# A minibinder against a UrcA family protein

A tyrosine sits on a helix of this target, flanked by arginines and a lysine, with hydrophobic side chains and a loop nearby. The target is a UrcA family protein from Methylomagnum ishizawai, possibly a single domain of it, and the binder is a helical protein of 63 residues. All structures and binding effects here are computed, not measured, and may be mistaken.

Target sequence: MTPPARAALIGALLAFAAAIQAEEGSWEPSTLSPATLDKVRDTLKVYQQCANDETRAHLDDKMDSRQVADLILRNCEDKLNGIKTAFDAEKVPASISERYMRSKRSMAAQQILRVVMAHQAMQSAQAAH

Starting binder: SDELEELFEKFKSSGSHDVEEFAREVQKISPKFSLSELKIIFQLFEHLGDLDELFEFLLEYLN

Predicted complex (target, then binder):
């Protein structure tokens, strides 16, 4: 029985522990797969495209700007379903998924309102002229 | 909060961008978050958003 063989085994365990500690310093995703992240990204692109297309289609509507934005958001709401489905499949807590989707709706609403209100303001200035 | 803003600015200026250490520091400020929840949140914004969006999301979640 040789001390070098036991020292090599102990050394291997220490090297293994060091490798584990180095991997902990390099943060890996623990709950969302790359496929899930890609699906969410693609869903958000479709949602944004829907919002952009609907905004262009309704820019000249003779409605209050908030009513126009609400119509556009409702017309695009089903485009977010892929996000909920992807999160549910990975068992993401509903509190996170619901807040994430609400954040994206709020961002879209703000952008739609900015564009519609700017367009309506230009029309009003042109008519007054 | 002021504490979260200071932590976030430190993280943005950090050359290492140690996301796990940042998540642990956020958990100390707001114990409501589990580390697994923070990993999900950071993964979403690292992959799909940006750091300013992450900061606003965390502020809204705390309130």

That tyrosine is target Y100. At the start, binder helix 3 lies against it and target L32, L37 and I96, helix 4 runs along target R99 to M107, and helix 2 meets target W27. Each step makes replacements in the baseline, the best binder so far.

## The helical face and the adjoining loop

Step 1 replaces E with Y at position 20, E with K at position 37 and F with Y at position 57. Against the baseline, this variant is probably a far weaker binder. The original residues rest on target W27, I96 and the R99, Y100 and S103 patch, respectively. The variant has no reliable modelled pose, so contacts cannot identify the cause. The baseline stays.

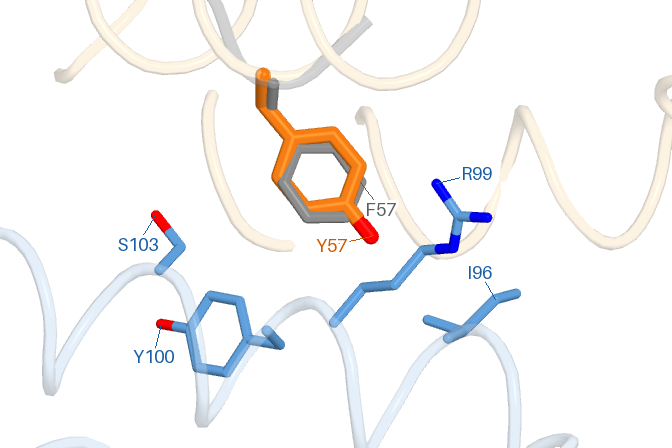
F to Y at position 57, overlaid on the earlier pose near target I96, R99, Y100 and S103, with the old side chain gray, the new one orange and target residues blue. These views use one predicted model apiece and draw its polar contacts as dashes; the text goes by what most predictions agree on, which may be fewer bonds.

Step 2 makes E to D at position 37, H to Y at position 47 and E to D at position 60. The predicted verdict is favorable, and all three are carried forward. Binder D37 keeps the contact with target I96, while Y47 stays on target L37 and adds a hydrogen bond to target D38. Where binder E60 only grazes target R99, D60 forms salt bridges with R99 and R102 and a backbone hydrogen bond to R99. The shorter acid may place its charge better, though the credit is shared.

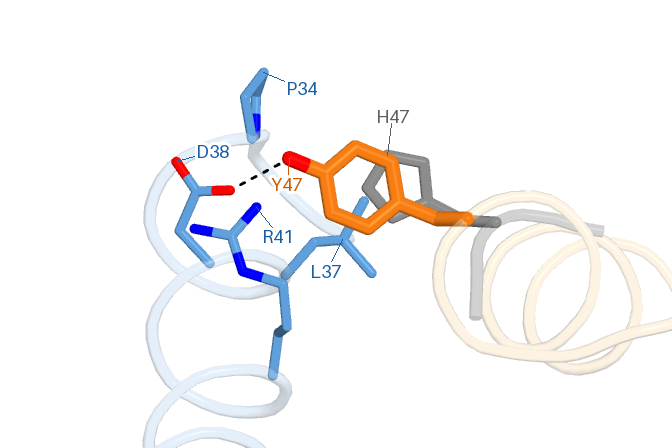
H to Y at position 47, beside target P34, L37, D38 and R41.

Step 3 brings V to M at position 19, L to R at position 35 and Q to T at position 43. With these in the sequence, affinity is expected to be about the same. Binder M19 settles on target W27, and R35 trades contact with target S26 and W27 for a hydrogen bond to the G25 backbone. Binder T43 loses the glutamine's hydrogen bonds to target S30 and L32. Gains and losses may cancel, and the baseline stays.

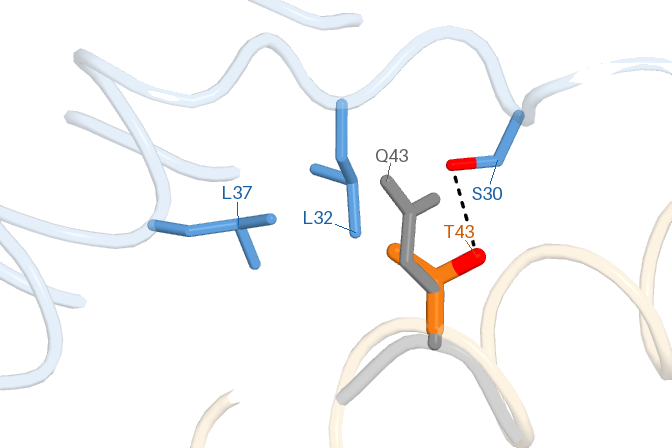
Q to T at position 43, near target S30, L32 and L37.

Step 4 makes E to G at position 20 and D to E at position 50. My prediction is that the pair strengthens binding, and it enters the baseline. Binder G20 largely lets go of target W27. Binder D50 has no lasting contact, but E50 hydrogen-bonds to target Y100 and forms a salt bridge with K104. The extra methylene plausibly brings the carboxylate within reach.

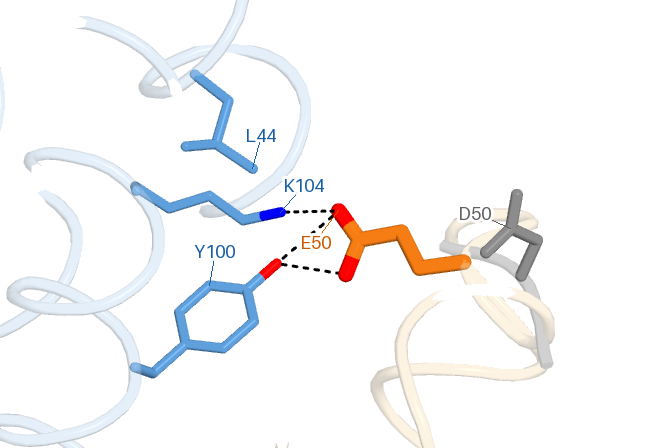
D to E at position 50, with target L44, Y100 and K104.

Step 5 makes V to I at position 19, K to V at position 39 and Q to N at position 43. The variant is probably the stronger binder and becomes the baseline. Binder position 19 is off the target before and after. Binder V39 gives up the lysine's contacts with target W27 and E28 and just brushes the loop. Binder N43 keeps the hydrogen bond to the target L32 backbone and leans on T31 instead of L32 and L37. These contacts do not explain the gain.

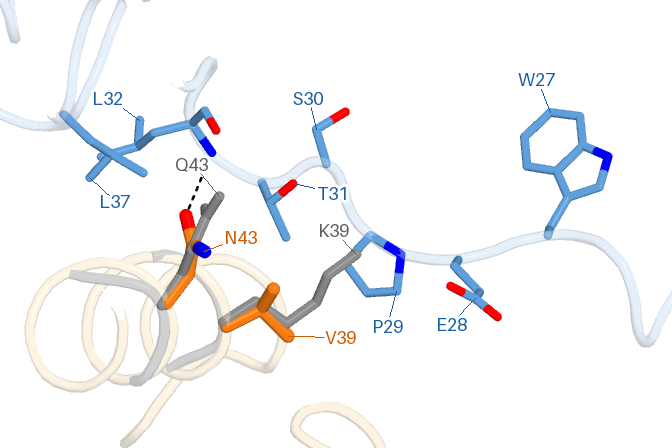
Q to N at position 43 and K to V at position 39, along target W27 to L32 and L37.

## The arginines and the binder's outer positions

Step 6 makes L to I at position 35, D to G at position 60 and Y to E at position 61. The computed verdict is strongly unfavorable, so the baseline stays. Binder position 35 remains off the target, and G60 loses all of the aspartate's bonds to target R99 and R102. Binder E61 gains a salt bridge with target R99 but gives up the tyrosine's contacts with S95 and I96. The new ion pair apparently cannot cover those losses.

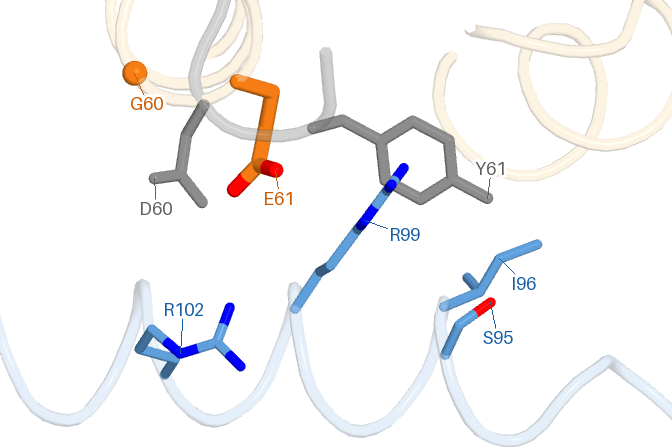
Y to E at position 61 and D to G at position 60, near target S95, I96, R99 and R102.

Step 7 makes Y to N at position 47 and L to V at position 48. Predicted affinity is much lower, and neither is kept. Binder N47 still meets target L37 but exchanges the hydrogen bond to D38 for a backbone one to R41. Binder V48 stays on target R41, while binder E53 loses its salt bridge with target K104. Smaller side chains may fill this stretch less well.

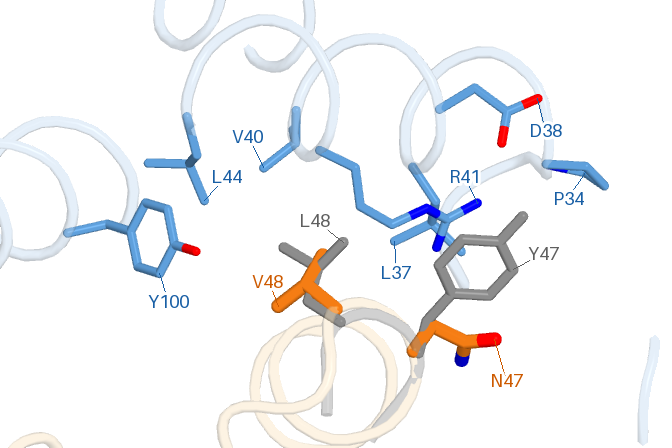
L to V at position 48 and Y to N at position 47, facing target L37, D38, V40 and R41.

Step 8 makes D to Y at position 60 and N to Y at position 63. I expect this to weaken binding, and the baseline stays. Binder Y60 loses hold of target R99 and R102, and Y63, like the asparagine, only skims R99. The pose moves, with binder Y61 leaving target S95 for the arginines. Removing the acid is again a plausible cause.

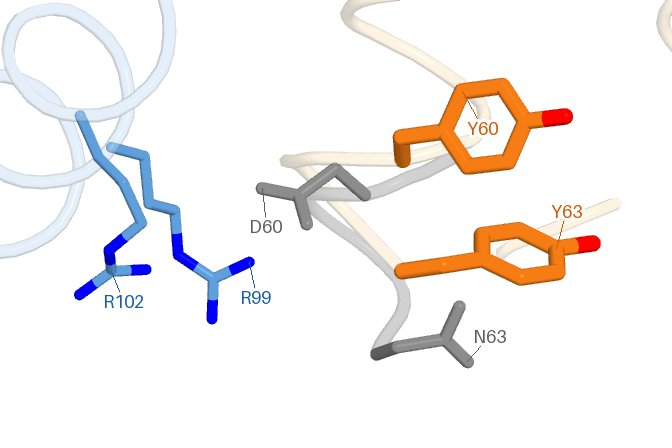
D to Y at position 60 and N to Y at position 63, beside target R99 and R102.

Step 9 makes F to Y at positions 8 and 55 and N to S at position 63. This is probably a stronger binder than the baseline, which it replaces. None of the new residues holds a contact with the target, and a few contacts elsewhere fade, including binder L44 on target L37. The interface does not account for the gain.

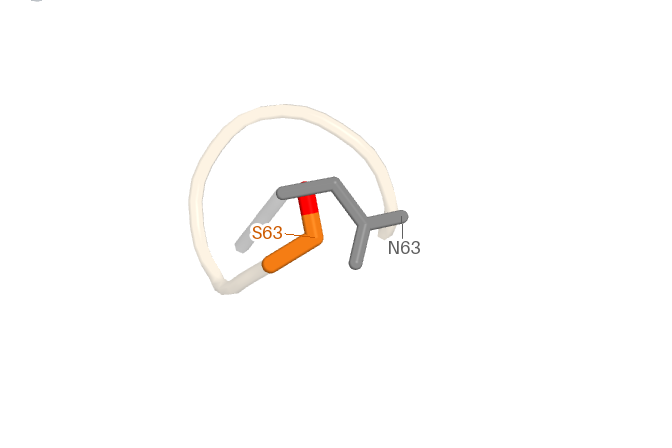
N to S at position 63, with no target residue close enough to draw.

Step 10 makes S to N at position 13 and F to I at position 42. The modelled verdict is favorable, and both are carried forward. Neither position engages the target before or after. Binder L44 regains target L37 while binder I40 leaves target I96, so any benefit may come indirectly, through how the binder's helices sit.

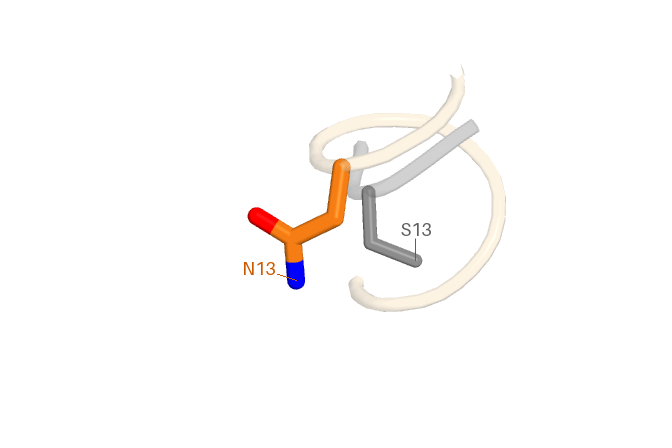
S to N at position 13, with no target residue in drawing range.

## Helix 3 and its neighbors on helix 4

Step 11 makes S to K at position 36 and F to L at position 45. With these in place, affinity is predicted to be far lower, and the baseline stays. Binder position 36 shifts its faint contact from target S30 to P29. Binder L45 still meets target Y100, but binder I41 and L48 lose target I96 and V40. An aromatic ring may seat the helix against Y100 better, though that replacement is not tested alone.

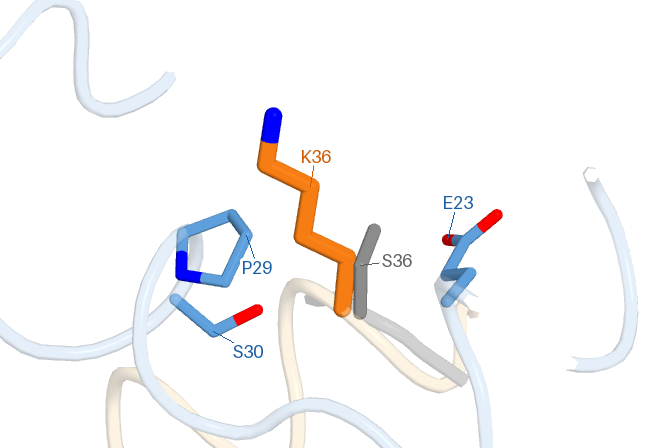
S to K at position 36, near target E23, P29 and S30.

Step 12 makes I to Y at position 41 and D to N at position 60. My forecast is that this weakens binding greatly, so neither is kept. Binder Y41 stays on target I96, adds a hydrogen bond to its backbone and reaches R99, but binder F57 and Y61 lose target Y100 and I96. Binder N60, shaped like aspartate but uncharged, loses the salt bridges. Crowding and lost charge could both contribute.

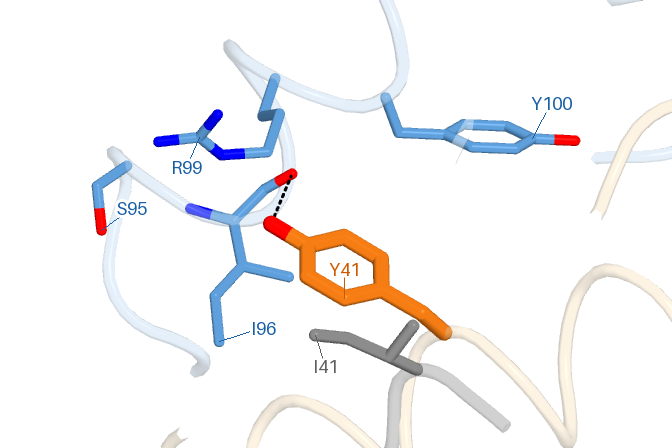
I to Y at position 41, against target S95, I96, R99 and Y100.

Step 13 makes V to L at position 39 and E to L at position 53. The variant is probably much weaker than the baseline, which stays. Binder L39 loses the valine's light touch on the target loop. Binder L53 cannot form the salt bridge with target K104 and only grazes M107, and the pose shifts. The glutamate's charge may help fix the binder's position.

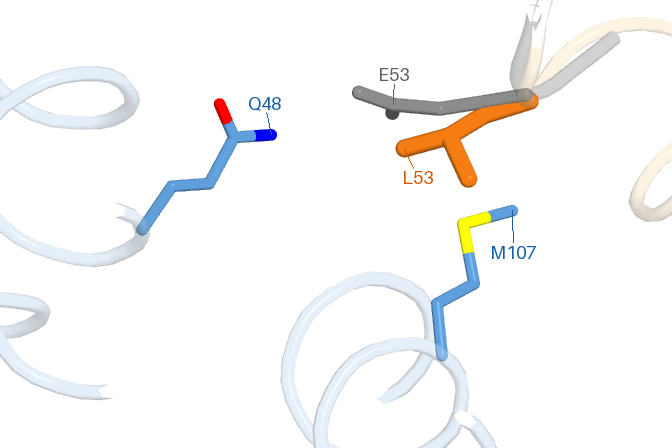
E to L at position 53, with the old binder overlaid on the new pose near target Q48 and M107.

Step 14 makes S to N at position 36, I to L at position 41 and Y to W at position 47. The predicted verdict is sharply unfavorable, and all are dropped. Binder N36 brushes target E24 and G25 instead of S30, and L41 adds target R99 to its I96 contact. In a shifted pose, binder W47 abandons target D38 for P29 and S30, and binder L44 and L48 lose target L37 and R41. The larger ring, lacking a hydroxyl, may suit this spot poorly.

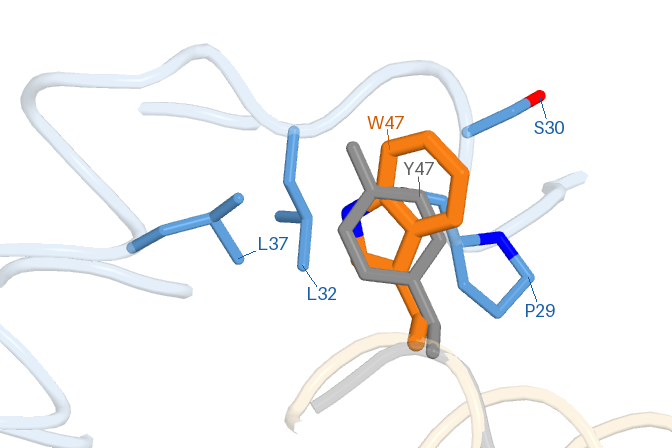
Y to W at position 47, with the old binder overlaid on the new pose near target P29, S30, L32 and L37.

Step 15 makes S to P at position 36, D to I at position 37 and I to R at position 40. Computed affinity is much lower, and the baseline stays. Binder P36 skims target S30 as the serine does, and position 37 moves from target I96 to P93. Binder R40 keeps target L32 and adds T31 and a hydrogen bond to the E90 backbone. A charge beside leucine may be costly, as may proline in a helix.

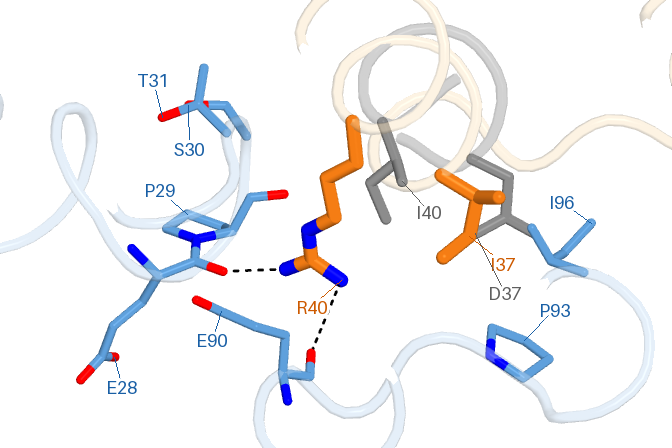
I to R at position 40 and D to I at position 37, near target T31, E90, P93 and I96.

Step 16 makes F to Y at position 11 and V to K at position 39. I expect this to leave binding about unchanged, and the baseline stays. Binder position 11 remains off the target, and K39, like the valine, has only a glancing contact with target S30. Position 39 therefore seems tolerant, and valine alone is unlikely to explain step 5.

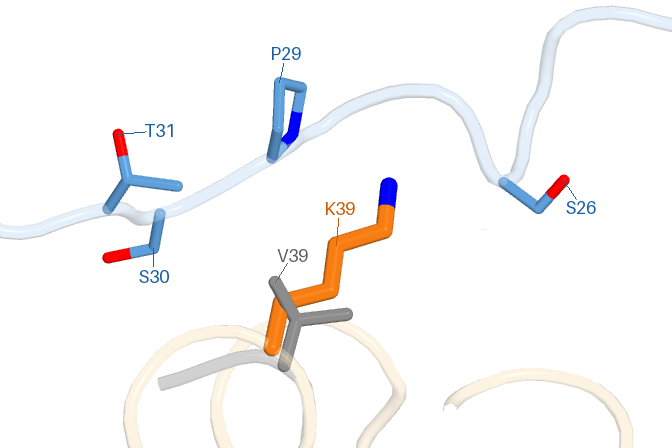
V to K at position 39, beside target S26, P29, S30 and T31.

Step 17 makes V to A at position 39, L to N at position 44 and E to V at position 53. This is probably a far weaker binder, and it is set aside. The pose shifts, and none of the new residues holds the target. Binder L44 no longer bridges target L37, F87 and Y100, a greasy patch ill suited to an amide, and position 53 loses target K104 and M107. Either loss could unseat the binder.

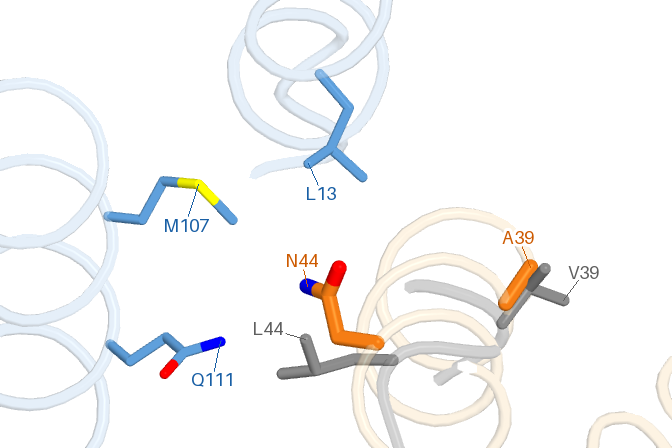
L to N at position 44 and V to A at position 39, with the old binder overlaid on the new pose near target L13, M107 and Q111.

Step 18 makes N to I at position 43 and E to Q at position 50. The predicted verdict is unfavorable, and the baseline stays. Binder position 43 has only marginal contacts before and after. Binder Q50 hydrogen-bonds to target Y100 and K104 but cannot form the salt bridge. Together with step 4, this suggests that position 50 needs both reach and charge.

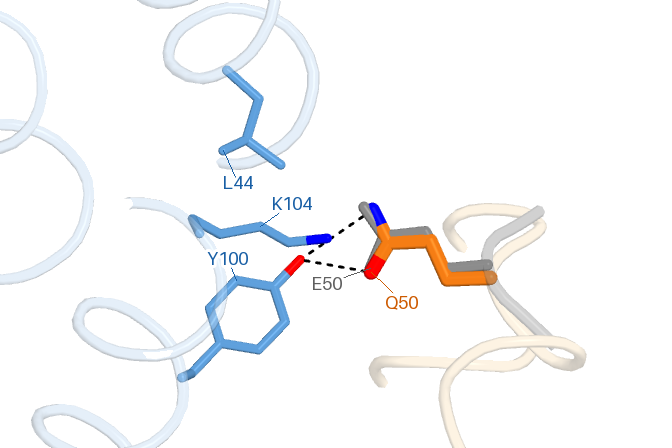
E to Q at position 50, with target L44, Y100 and K104.

## The whole interface

The best design is the step 10 variant, which combines the replacements of steps 2, 4, 5, 9 and 10. It is predicted to bind far better than the start, with a confidently modelled interface.

Final binder: SDELEELYEKFKNSGSHDIGEFAREVQKISPKFSLSDLVIIINLFEYLGELDELYEFLLDYLS

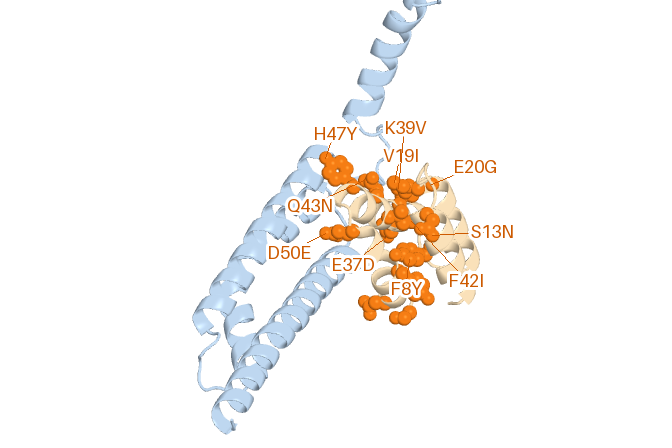
The final complex, with the target pale blue, the binder pale orange and side chains that differ from the start as orange spheres.

The predictions favor a hydrophobic center on the binder: L44 against target L37, F87 and Y100, F45 and F57 on target Y100, L48 on target V40 and R41, I40 on target L32, and I41 and Y61 on target I96. Tyrosine at binder position 47 both covers target L37 and hydrogen-bonds to D38.

Around that center they favor acids of suitable length: glutamate at binder positions 50 and 53 for target K104, and aspartate at position 60 for target R99 and R102. Binder position 39 looks flexible, and contact with target W27 appears dispensable.

Because replacements always come in groups, these preferences are inferences. The predictions argue against neutralizing those acids, putting polar side chains at binder positions 40 or 44, and resizing the residues at 41, 45, 47 or 48, even when doing so adds a hydrogen bond.